# Mutating a nanobody against a Bradyrhizobium RNA polymerase alpha domain protein

The target is a protein from an unclassified Bradyrhizobium that contains an RNA polymerase alpha subunit C-terminal domain.

Target sequence, possibly one domain of the protein: MRVEAIQFSDETSLDQIDLPPRLRNALKIEGVETVGEVRNMADADLLSFQNLGAASVRHLRQLFGASRSDQRRKGRGGG

Starting nanobody: QVQLQESGGGLVQAGGSLRLSCAASGNSVSGRTYGWYRQAPGKEREFVAAILEGDVTVYADSVKGRFTISRDNAKNTVYLQMNSLKPEDTAVYYCASFDDGYWGQGTQVTVSS

This is the structural model for those sequences.
């Protein structure tokens, strides 16, 4: 049986999660504070951050789920 | 259907250790994102730990330094080593496949003072 995993709430502070230091610091420098903010950014937006590369963005999506910005209505490629 | 089977829970005294196992079937643990959540009675389920691609690990601040997530690809199993256990760690622990959106039925961990 498939059950949707309980995801972090959008209000969850990133400070409550012991992210790898490089990832935590890159998000803090850019003023990103919550899981919801990460979800609202497209991959391209995250990739524009200093010290945040493709592997780091994949880790964020693995941990917090897909980008809402990239997954707009009608599928994952829409947007 | 993909199944996740947790084991290793039980009763342990404060300060003790337990190792939880999550045996996966249907999907490989290699290269995928697996993790652990826990739920105490009357509380919402909370994140504990995850292992990401490249074996990058992430922990909740509340378990940092005490718990270690790992995996054994040959046995298709994810582990949670829990050291220095506290009564507040008492909960049902659930293994989850983040990529597939499945989780197991949980294993009870009870830490007595």
């Amino acid at each position: 049986m498939r059950v949707e995993a309980i995801q972090f709430s959008d209000e969850t502070s990133l400070d409550q999660i012991d992210l790898p230091p490089r990832l935590r610091n890159a998000l803090k420098i850019e003023g990103v504070e919550t899981v919801g903010e990460v979800r609202n950014m497209a991959d391209a937006d995250l990739l524009s951050f200093q010290n945040l590369g493709a592997a780091s963005v994949r880790h964020l999506r693995q941990l917090f789920g897909a980008s809402r910005s990239d997954q707009r209505r009608k599928g994952r490629g829409g947007g | 259907q993909v199944q996740l089977q947790e084991s290793g829970g039980g009763l342990v005294q404060a300060g003790g250790s337990l190792r939880l196992s999550c045996a996966a079937s249907g999907n490989s643990v290699s290269g995928r994102t697996y993790g652990w959540y826990r739920q105490a009675p009357g509380k919402e389920r909370e994140f504990v730990a995850a292992i990401l691609e490249g074996d990058v690990t992430v922990y909740a601040d509340s378990v940092k330094g005490r718990f270690t997530i790992s995996r054994d690809n040959a046995k298709n199993t994810v582990y949670l080593q829990m050291n220095s256990l506290k009564p507040e760690d008492t909960a049902v622990y659930y293994c989850a496949s983040f990529d597939d959106g499945y989780w197991g039925q949980g294993t009870q961990v009870t830490v007595s003072s």

The site combined the target's helical residues Asp15, Gln16, Arg58, His59, Gln62 and Leu63 with loop residues Val3 to Ile6, Phe8 and Ile17 to Pro20. Numbering is sequential along each chain, with no antibody scheme.

The nanobody met this site through both its framework and its variable loops, the CDRs. Each step mutated the parent, meaning the best design so far. All complexes were modeled, so every structure and binding outcome is a prediction.

## Step 1: Val56Ser and Tyr102Lys

With Val56Ser and Tyr102Lys, predicted binding fell sharply. In the parent, CDR2's Val56 packed against target His59, and CDR3's Tyr102 against target Arg2. The variant had no reliable docking position, leaving its contacts unknown. Small, polar serine may have covered the histidine ring poorly.

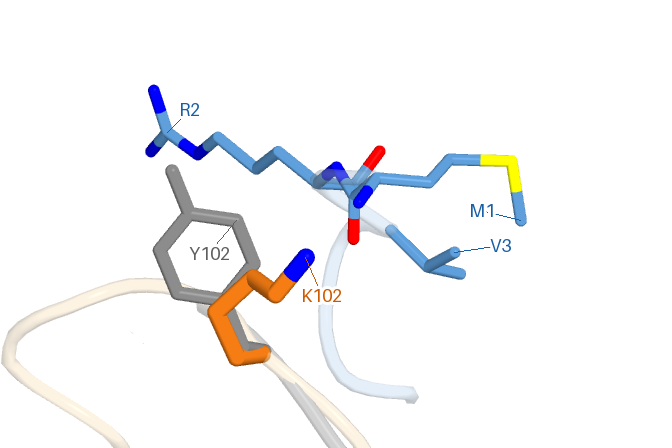
Tyr102Lys overlaid on the parent's pose near target Met1, Arg2 and Val3, with the old side chain gray, the new one orange and target residues blue. Here and below, any dashes link polar atoms that lie close in one sampled model; only those that persist from model to model count as bonds in the text.

## Step 2: Phe98Leu, Asp100Ser, Gly101Val and Tyr102Arg

Phe98Leu, Asp100Ser, Gly101Val and Tyr102Arg, all in CDR3, left predicted binding about level with the parent. Position 98 went from packing against target Leu63 to grazing target Gln62, and the other three ended without steady contacts. Thr33 lost its hydrogen bond to target Gln62, while framework Tyr37 and Trp103 gained packing against target Gln7, perhaps compensating. The parent was kept.

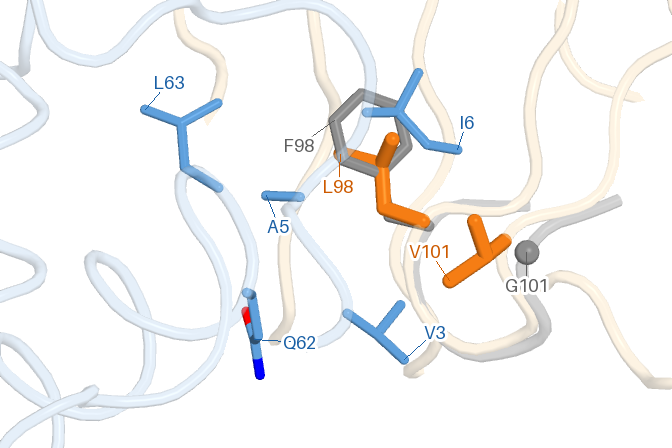
Gly101Val and Phe98Leu with target Val3, Ile6, Gln62 and Leu63.

## Step 3: Val58Trp and Asp100Glu

According to the model, Val58Trp with Asp100Glu likely weakened binding greatly. Asp100 had no steady partner, but CDR2's Val58 had nestled against target Leu19 and Leu63. No convincing complex emerged, plausibly because tryptophan was too large for that hydrophobic spot.

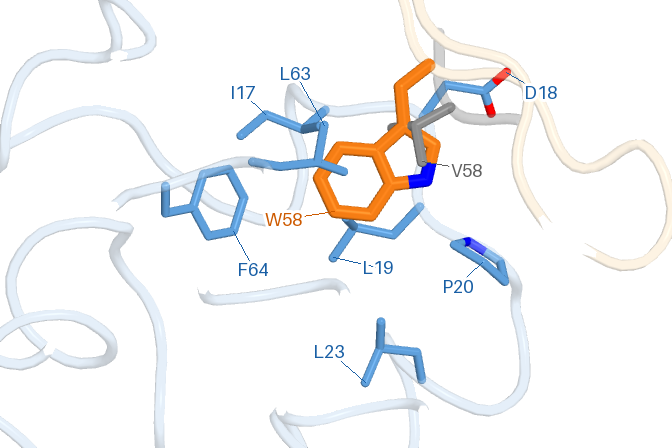
Val58Trp with target Ile17 to Pro20, Leu23, Leu63 and Phe64.

## Step 4: Leu52Phe, Val56Ala and Tyr102Asn

Leu52Phe, Val56Ala and Tyr102Asn were predicted to be unfavorable, and the variant's placement was uncertain. CDR2's Leu52 and Val56 had both leaned on target His59, and Tyr102 on target Arg2. Enlarging one histidine partner while shrinking the other may have spoiled their joint fit.

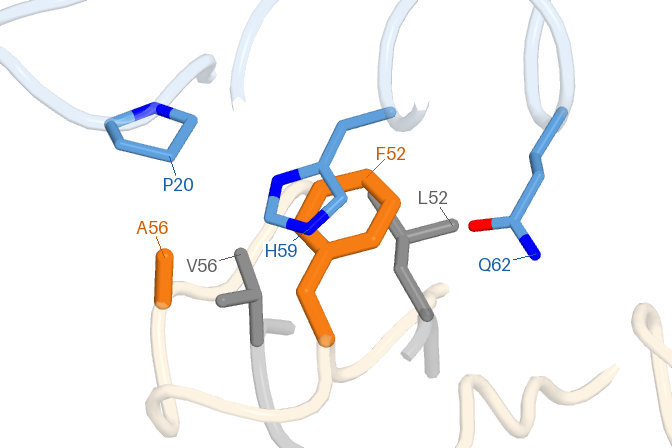
Leu52Phe and Val56Ala with target Pro20, His59 and Gln62.

## Step 5: Thr57Leu and Phe98Leu

Thr57Leu and Phe98Leu gave a better predicted binder, which became the parent. CDR2 position 57 lost its faint contact with target Pro20, and position 98 again traded packing against target Leu63 for a brush with target Gln62. Val58 stopped packing against target Leu63, and Thr33 lost its hydrogen bond to target Gln62.

As in step 2, Tyr37 and Trp103 gained packing against target Gln7. The smaller Leu98 may have let the framework settle differently, though the contacts did not clearly explain the gain.

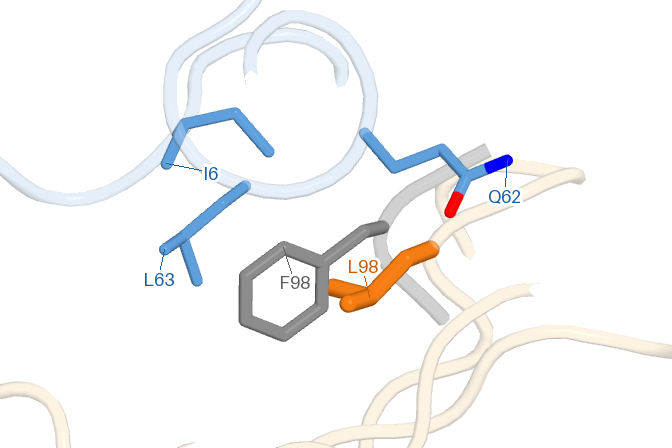
Phe98Leu with target Ile6, Gln62 and Leu63.

## Step 6: Leu52Val, Glu53Arg, Val56Ile and Asp100Ser

The variant carrying Leu52Val, Glu53Arg, Val56Ile and Asp100Ser was severely impaired in predicted binding and could not be placed reliably. CDR2's Glu53 had formed a salt bridge with target Arg58 and hydrogen bonds with target His59 and Gln62. Arginine would put like charges together there. Both residues packing against target His59 changed too, while Asp100 had only skimmed target Arg2.

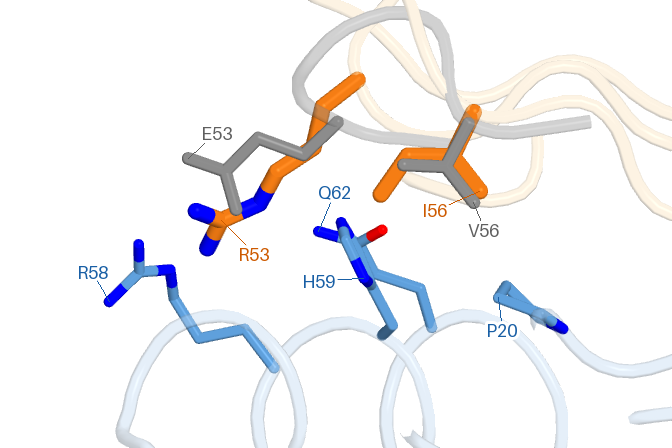
Val56Ile and Glu53Arg overlaid on the parent's pose with target Pro20, Arg58, His59 and Gln62.

## Step 7: Leu57Val and Tyr59His

With Leu57Val and Tyr59His, predicted binding stayed roughly put, and the parent was retained. Position 57 had no steady contact either way. CDR2's His59 kept the tyrosine's hydrogen bond to target Asp18, a link between backbones that needs no particular side chain. Tyr102 picked up packing against target Met1 without evident benefit.

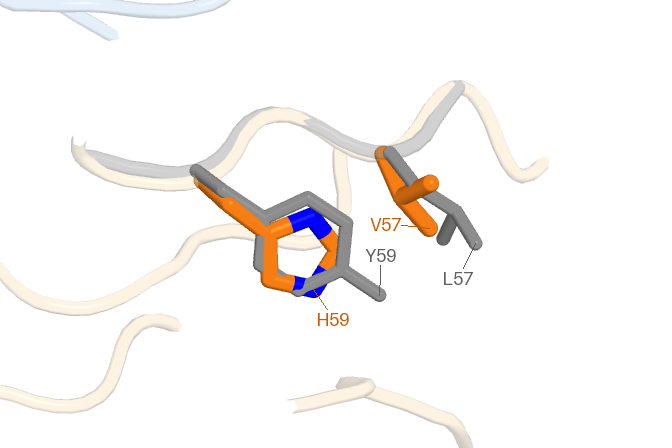
Tyr59His and Leu57Val, with no target residue close enough to draw.

## Step 8: Thr33Pro, Glu53Tyr, Val56His and Tyr59Leu

Thr33Pro, Glu53Tyr, Val56His and Tyr59Leu brought a large predicted regression, with no dependable complex. CDR1's Thr33 had rested against target Gln62, Val56 against target Pro20 and His59, and Tyr59 had bonded to target Asp18 through its backbone. Neutral tyrosine at 53 could not keep the salt bridge to target Arg58, one of several possible causes.

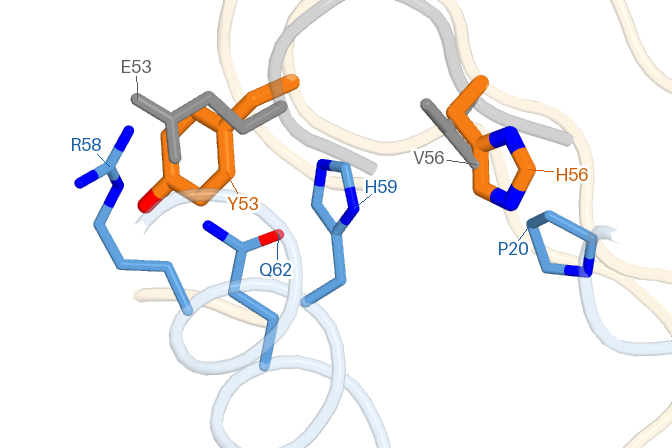
Glu53Tyr and Val56His overlaid on the parent's pose with target Pro20, Arg58, His59 and Gln62.

## Step 9: Val29Ile, Gly31Asn, Thr33Ala and Leu57Thr

The model suggested that Val29Ile, Gly31Asn, Thr33Ala and Leu57Thr diminished binding. In CDR1, Ala33 still packed against target Gln62 and Asn31 newly grazed it. Positions 29 and 57 remained without steady contacts.

The damage may have been indirect. Glu53 lost its packing against target Arg58 and a hydrogen bond to target Gln62, and Trp103 its packing against target Gln7, although Tyr102 gained target Met1.

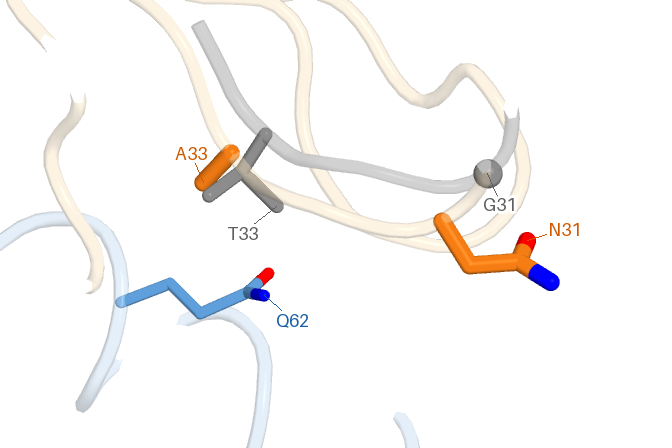
Thr33Ala and Gly31Asn with target Gln62.

## Step 10: Val56Phe and Tyr102Phe

Val56Phe and Tyr102Phe were strongly unfavorable in the prediction, and the docking was unresolved. Tyr102 had only brushed the target's first three residues and lost just a hydroxyl. Val56, which had packed against target Pro20 and His59, was the likelier culprit, as an aromatic ring may not fit there.

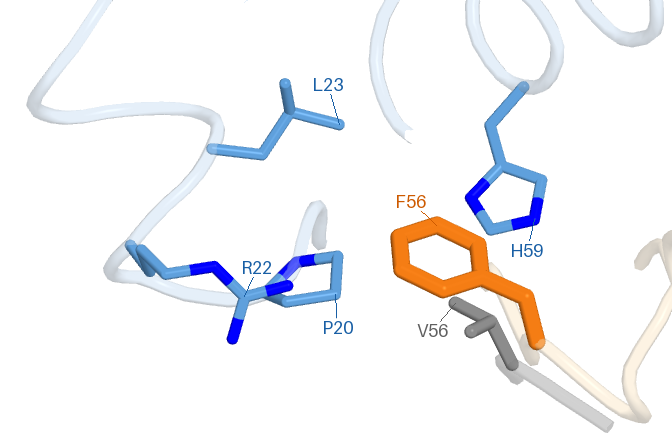
Val56Phe with target Pro20, Arg22, Leu23 and His59.

## Step 11: Leu52Phe, Glu53Asn, Leu57Ile and Tyr102Phe

Leu52Phe, Glu53Asn, Leu57Ile and Tyr102Phe made a far worse predicted binder, with no trustworthy pose. Positions 57 and 102 had offered little contact. Asparagine can hydrogen-bond but lacks the charge Glu53 presented to target Arg58, and phenylalanine may have crowded target His59 where Leu52 had fitted.

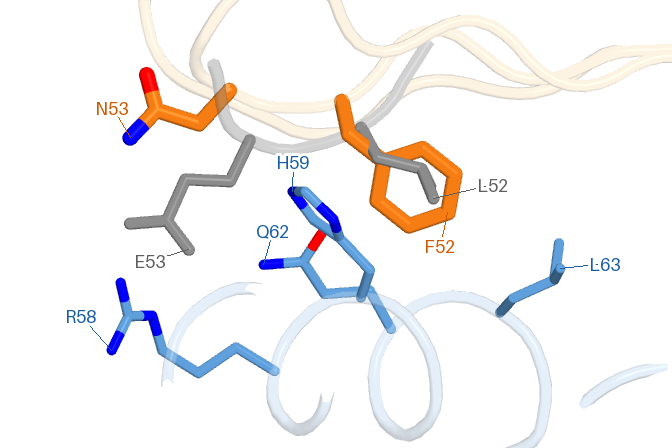
Glu53Asn and Leu52Phe overlaid on the parent's pose with target Arg58, His59, Gln62 and Leu63.

## Step 12: Thr33Tyr and Val56His

The Thr33Tyr and Val56His variant was heavily impaired in modeled binding and found no clear seat on the target. Compact side chains had packed against target Gln62 (Thr33) and target Pro20 and His59 (Val56). Either new ring may have been too bulky.

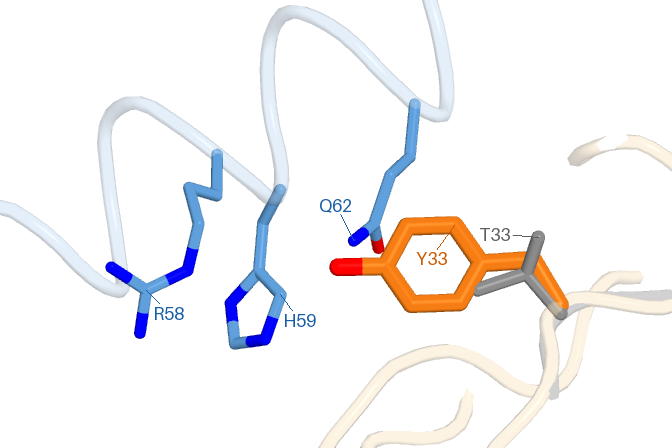
Thr33Tyr overlaid on the parent's pose with target Arg58, His59 and Gln62.

## Step 13: Glu53Pro, Leu57Val, Leu98Gly and Tyr102Gly

With Glu53Pro, Leu57Val, Leu98Gly and Tyr102Gly, predicted binding dropped steeply, and the complex was ill defined. Of the four parent residues, only Glu53 had substantial contacts. Proline removed both its charge and its backbone NH, threatening the links to target Arg58, His59 and Gln62. Two new glycines may also have loosened CDR3.

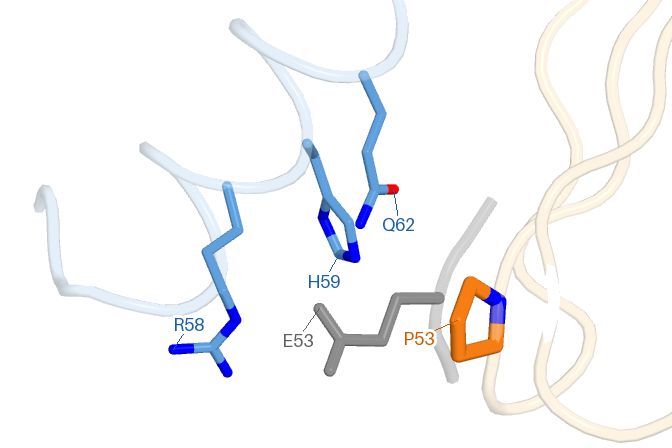
Glu53Pro overlaid on the parent's pose with target Arg58, His59 and Gln62.

## Step 14: Val58Phe, Tyr59Ile and Asp100Trp

Val58Phe, Tyr59Ile and Asp100Trp fell far behind the parent in predicted binding, without a credible pose. Val58 had lightly touched target Ile17 to Pro20 and Leu63, and Asp100 target Arg2. As in step 3, a large ring at 58 may have held the surfaces apart, endangering the backbone bond between position 59 and target Asp18.

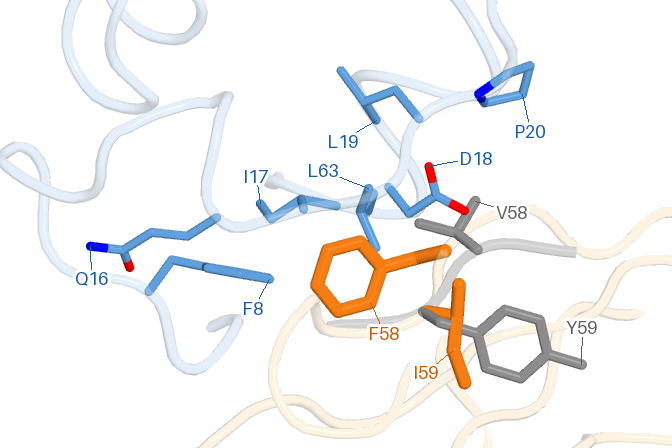
Val58Phe and Tyr59Ile overlaid on the parent's pose with target Phe8, Gln16 to Pro20 and Leu63.

## Step 15: Thr33Ala, Tyr59Ser and Tyr102Lys

By the model's account, Thr33Ala, Tyr59Ser and Tyr102Lys likely enhanced binding, and the variant became the parent. Ala33 kept the packing against target Gln62, Ser59 kept the backbone bond to target Asp18, and Lys102 gave up the tyrosine's faint contacts.

Val58 regained packing against target Leu63, perhaps outweighing the loss of a Glu53 hydrogen bond to target Gln62 and of Trp103's packing against target Gln7. No single mutation could be credited, but lysine being tolerated at 102 pointed to Val56Ser as the problem in step 1.

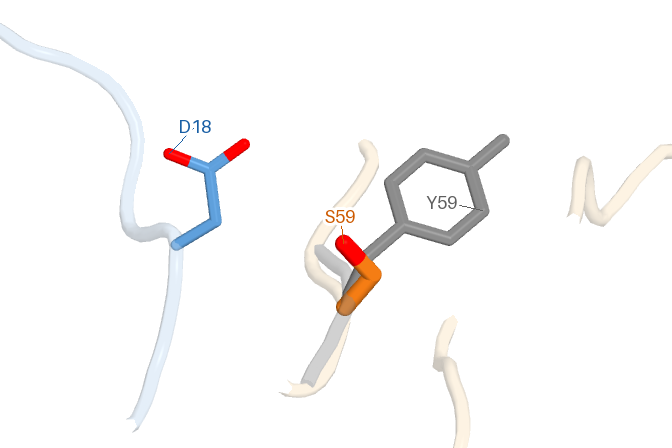
Tyr59Ser with target Asp18.

## Step 16: Val29Ile, Gly31Asn, Arg32Gln and Asp99Lys

Val29Ile, Gly31Asn, Arg32Gln and Asp99Lys were predicted to be favorable and were carried forward. The three CDR1 positions had no steady contacts before or after, and CDR3 position 99 lost a slight touch on target Gln62. Elsewhere, Glu53 recovered its hydrogen bond to target Gln62, while Val56 stopped packing against target Pro20.

The benefit was presumably indirect, perhaps through loop shape. Val29Ile, Gly31Asn and Thr33Ala had all been in the losing variant of step 9, so their surroundings seemed to matter.

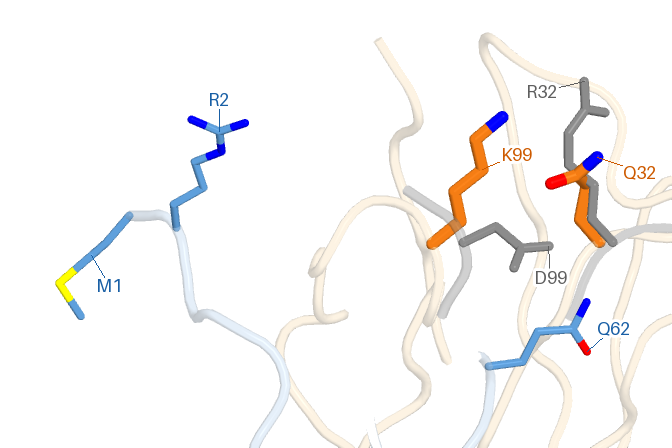
Asp99Lys and Arg32Gln with target Met1, Arg2 and Gln62.

## Step 17: Ala33Ser, Leu52Ala and Lys102Glu

Ala33Ser, Leu52Ala and Lys102Glu produced a much worse predicted binder, whose position was uncertain. Ala33 had packed against target Gln62, and Lys102 had just grazed target Val3. Leu52 had covered both target His59 and Gln62, so trimming it to alanine may have left a gap.

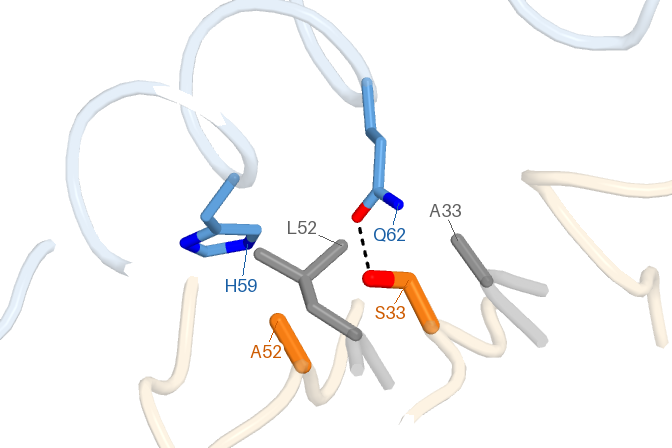
Leu52Ala and Ala33Ser with target His59 and Gln62.

## Step 18: Ala50Pro, Leu57Phe and Ser59Tyr

The Ala50Pro, Leu57Phe and Ser59Tyr variant was greatly impaired in predicted binding, with no settled pose. CDR2's Ala50 and Leu57 had lightly touched target Leu63 and Pro20, respectively. Tyrosine at 59 had supported the backbone bond to target Asp18 in earlier parents, so suspicion fell on proline distorting the start of CDR2, or on the bulk of Phe57.

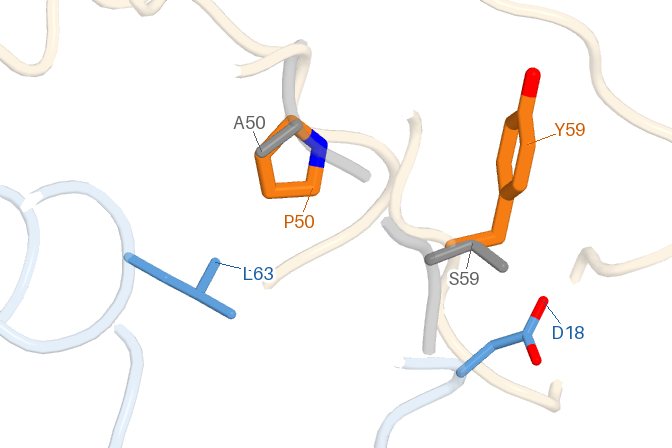
Ser59Tyr and Ala50Pro with target Asp18 and Leu63.

## The resulting design

The best design came from step 16: QVQLQESGGGLVQAGGSLRLSCAASGNSISNQAYGWYRQAPGKEREFVAAILEGDVLVSADSVKGRFTISRDNAKNTVYLQMNSLKPEDTAVYYCASLKDGKWGQGTQVTVSS

It carried Val29Ile, Gly31Asn, Arg32Gln, Thr33Ala, Thr57Leu, Tyr59Ser, Phe98Leu, Asp99Lys and Tyr102Lys. Its predicted binding was far better than the start's, though confidence in the modeled interface was only moderate.

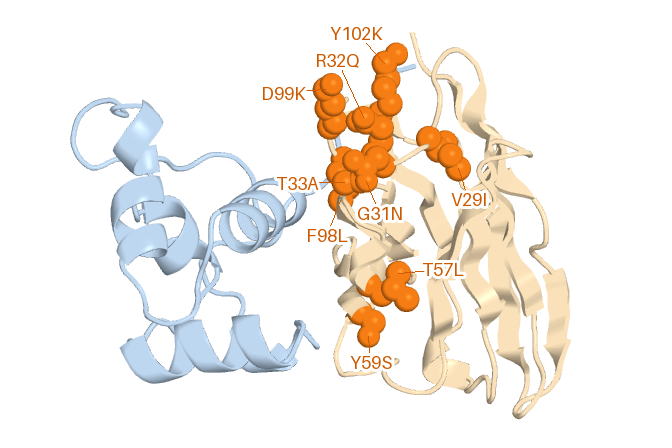
The final complex, with the target pale blue, the binder pale orange and side chains that differ from the start as orange spheres.

## What this target wants from a binder

The predictions favored preserving the CDR2 core: acidic Glu53 facing target Arg58 and hydrogen-bonding to target His59 and Gln62, aliphatic Leu52 and Val56 against target His59, and compact Val58 against target Leu19 and Leu63. Every variant that altered one of these four fared worse, although each carried other mutations too.

The framework supplied much of the remaining interface and was never mutated. Aromatic Phe47 packed against target Phe8 and Leu63, and Trp103 against target Val3 to Ile6. Asp61 bonded to target Gln16 through its backbone, and Lys64 formed a salt bridge with target Asp18, although Asp61 also sat near that like charge.

The predicted gains came around this core. They were compatible with a small side chain at 33 beside target Gln62, and with several residues at 59, where the backbone made the bond to target Asp18. The models argued against losing the negative charge at 53, resizing 52 or 56, placing rings at 33, 56 or 58, and introducing proline at the interface.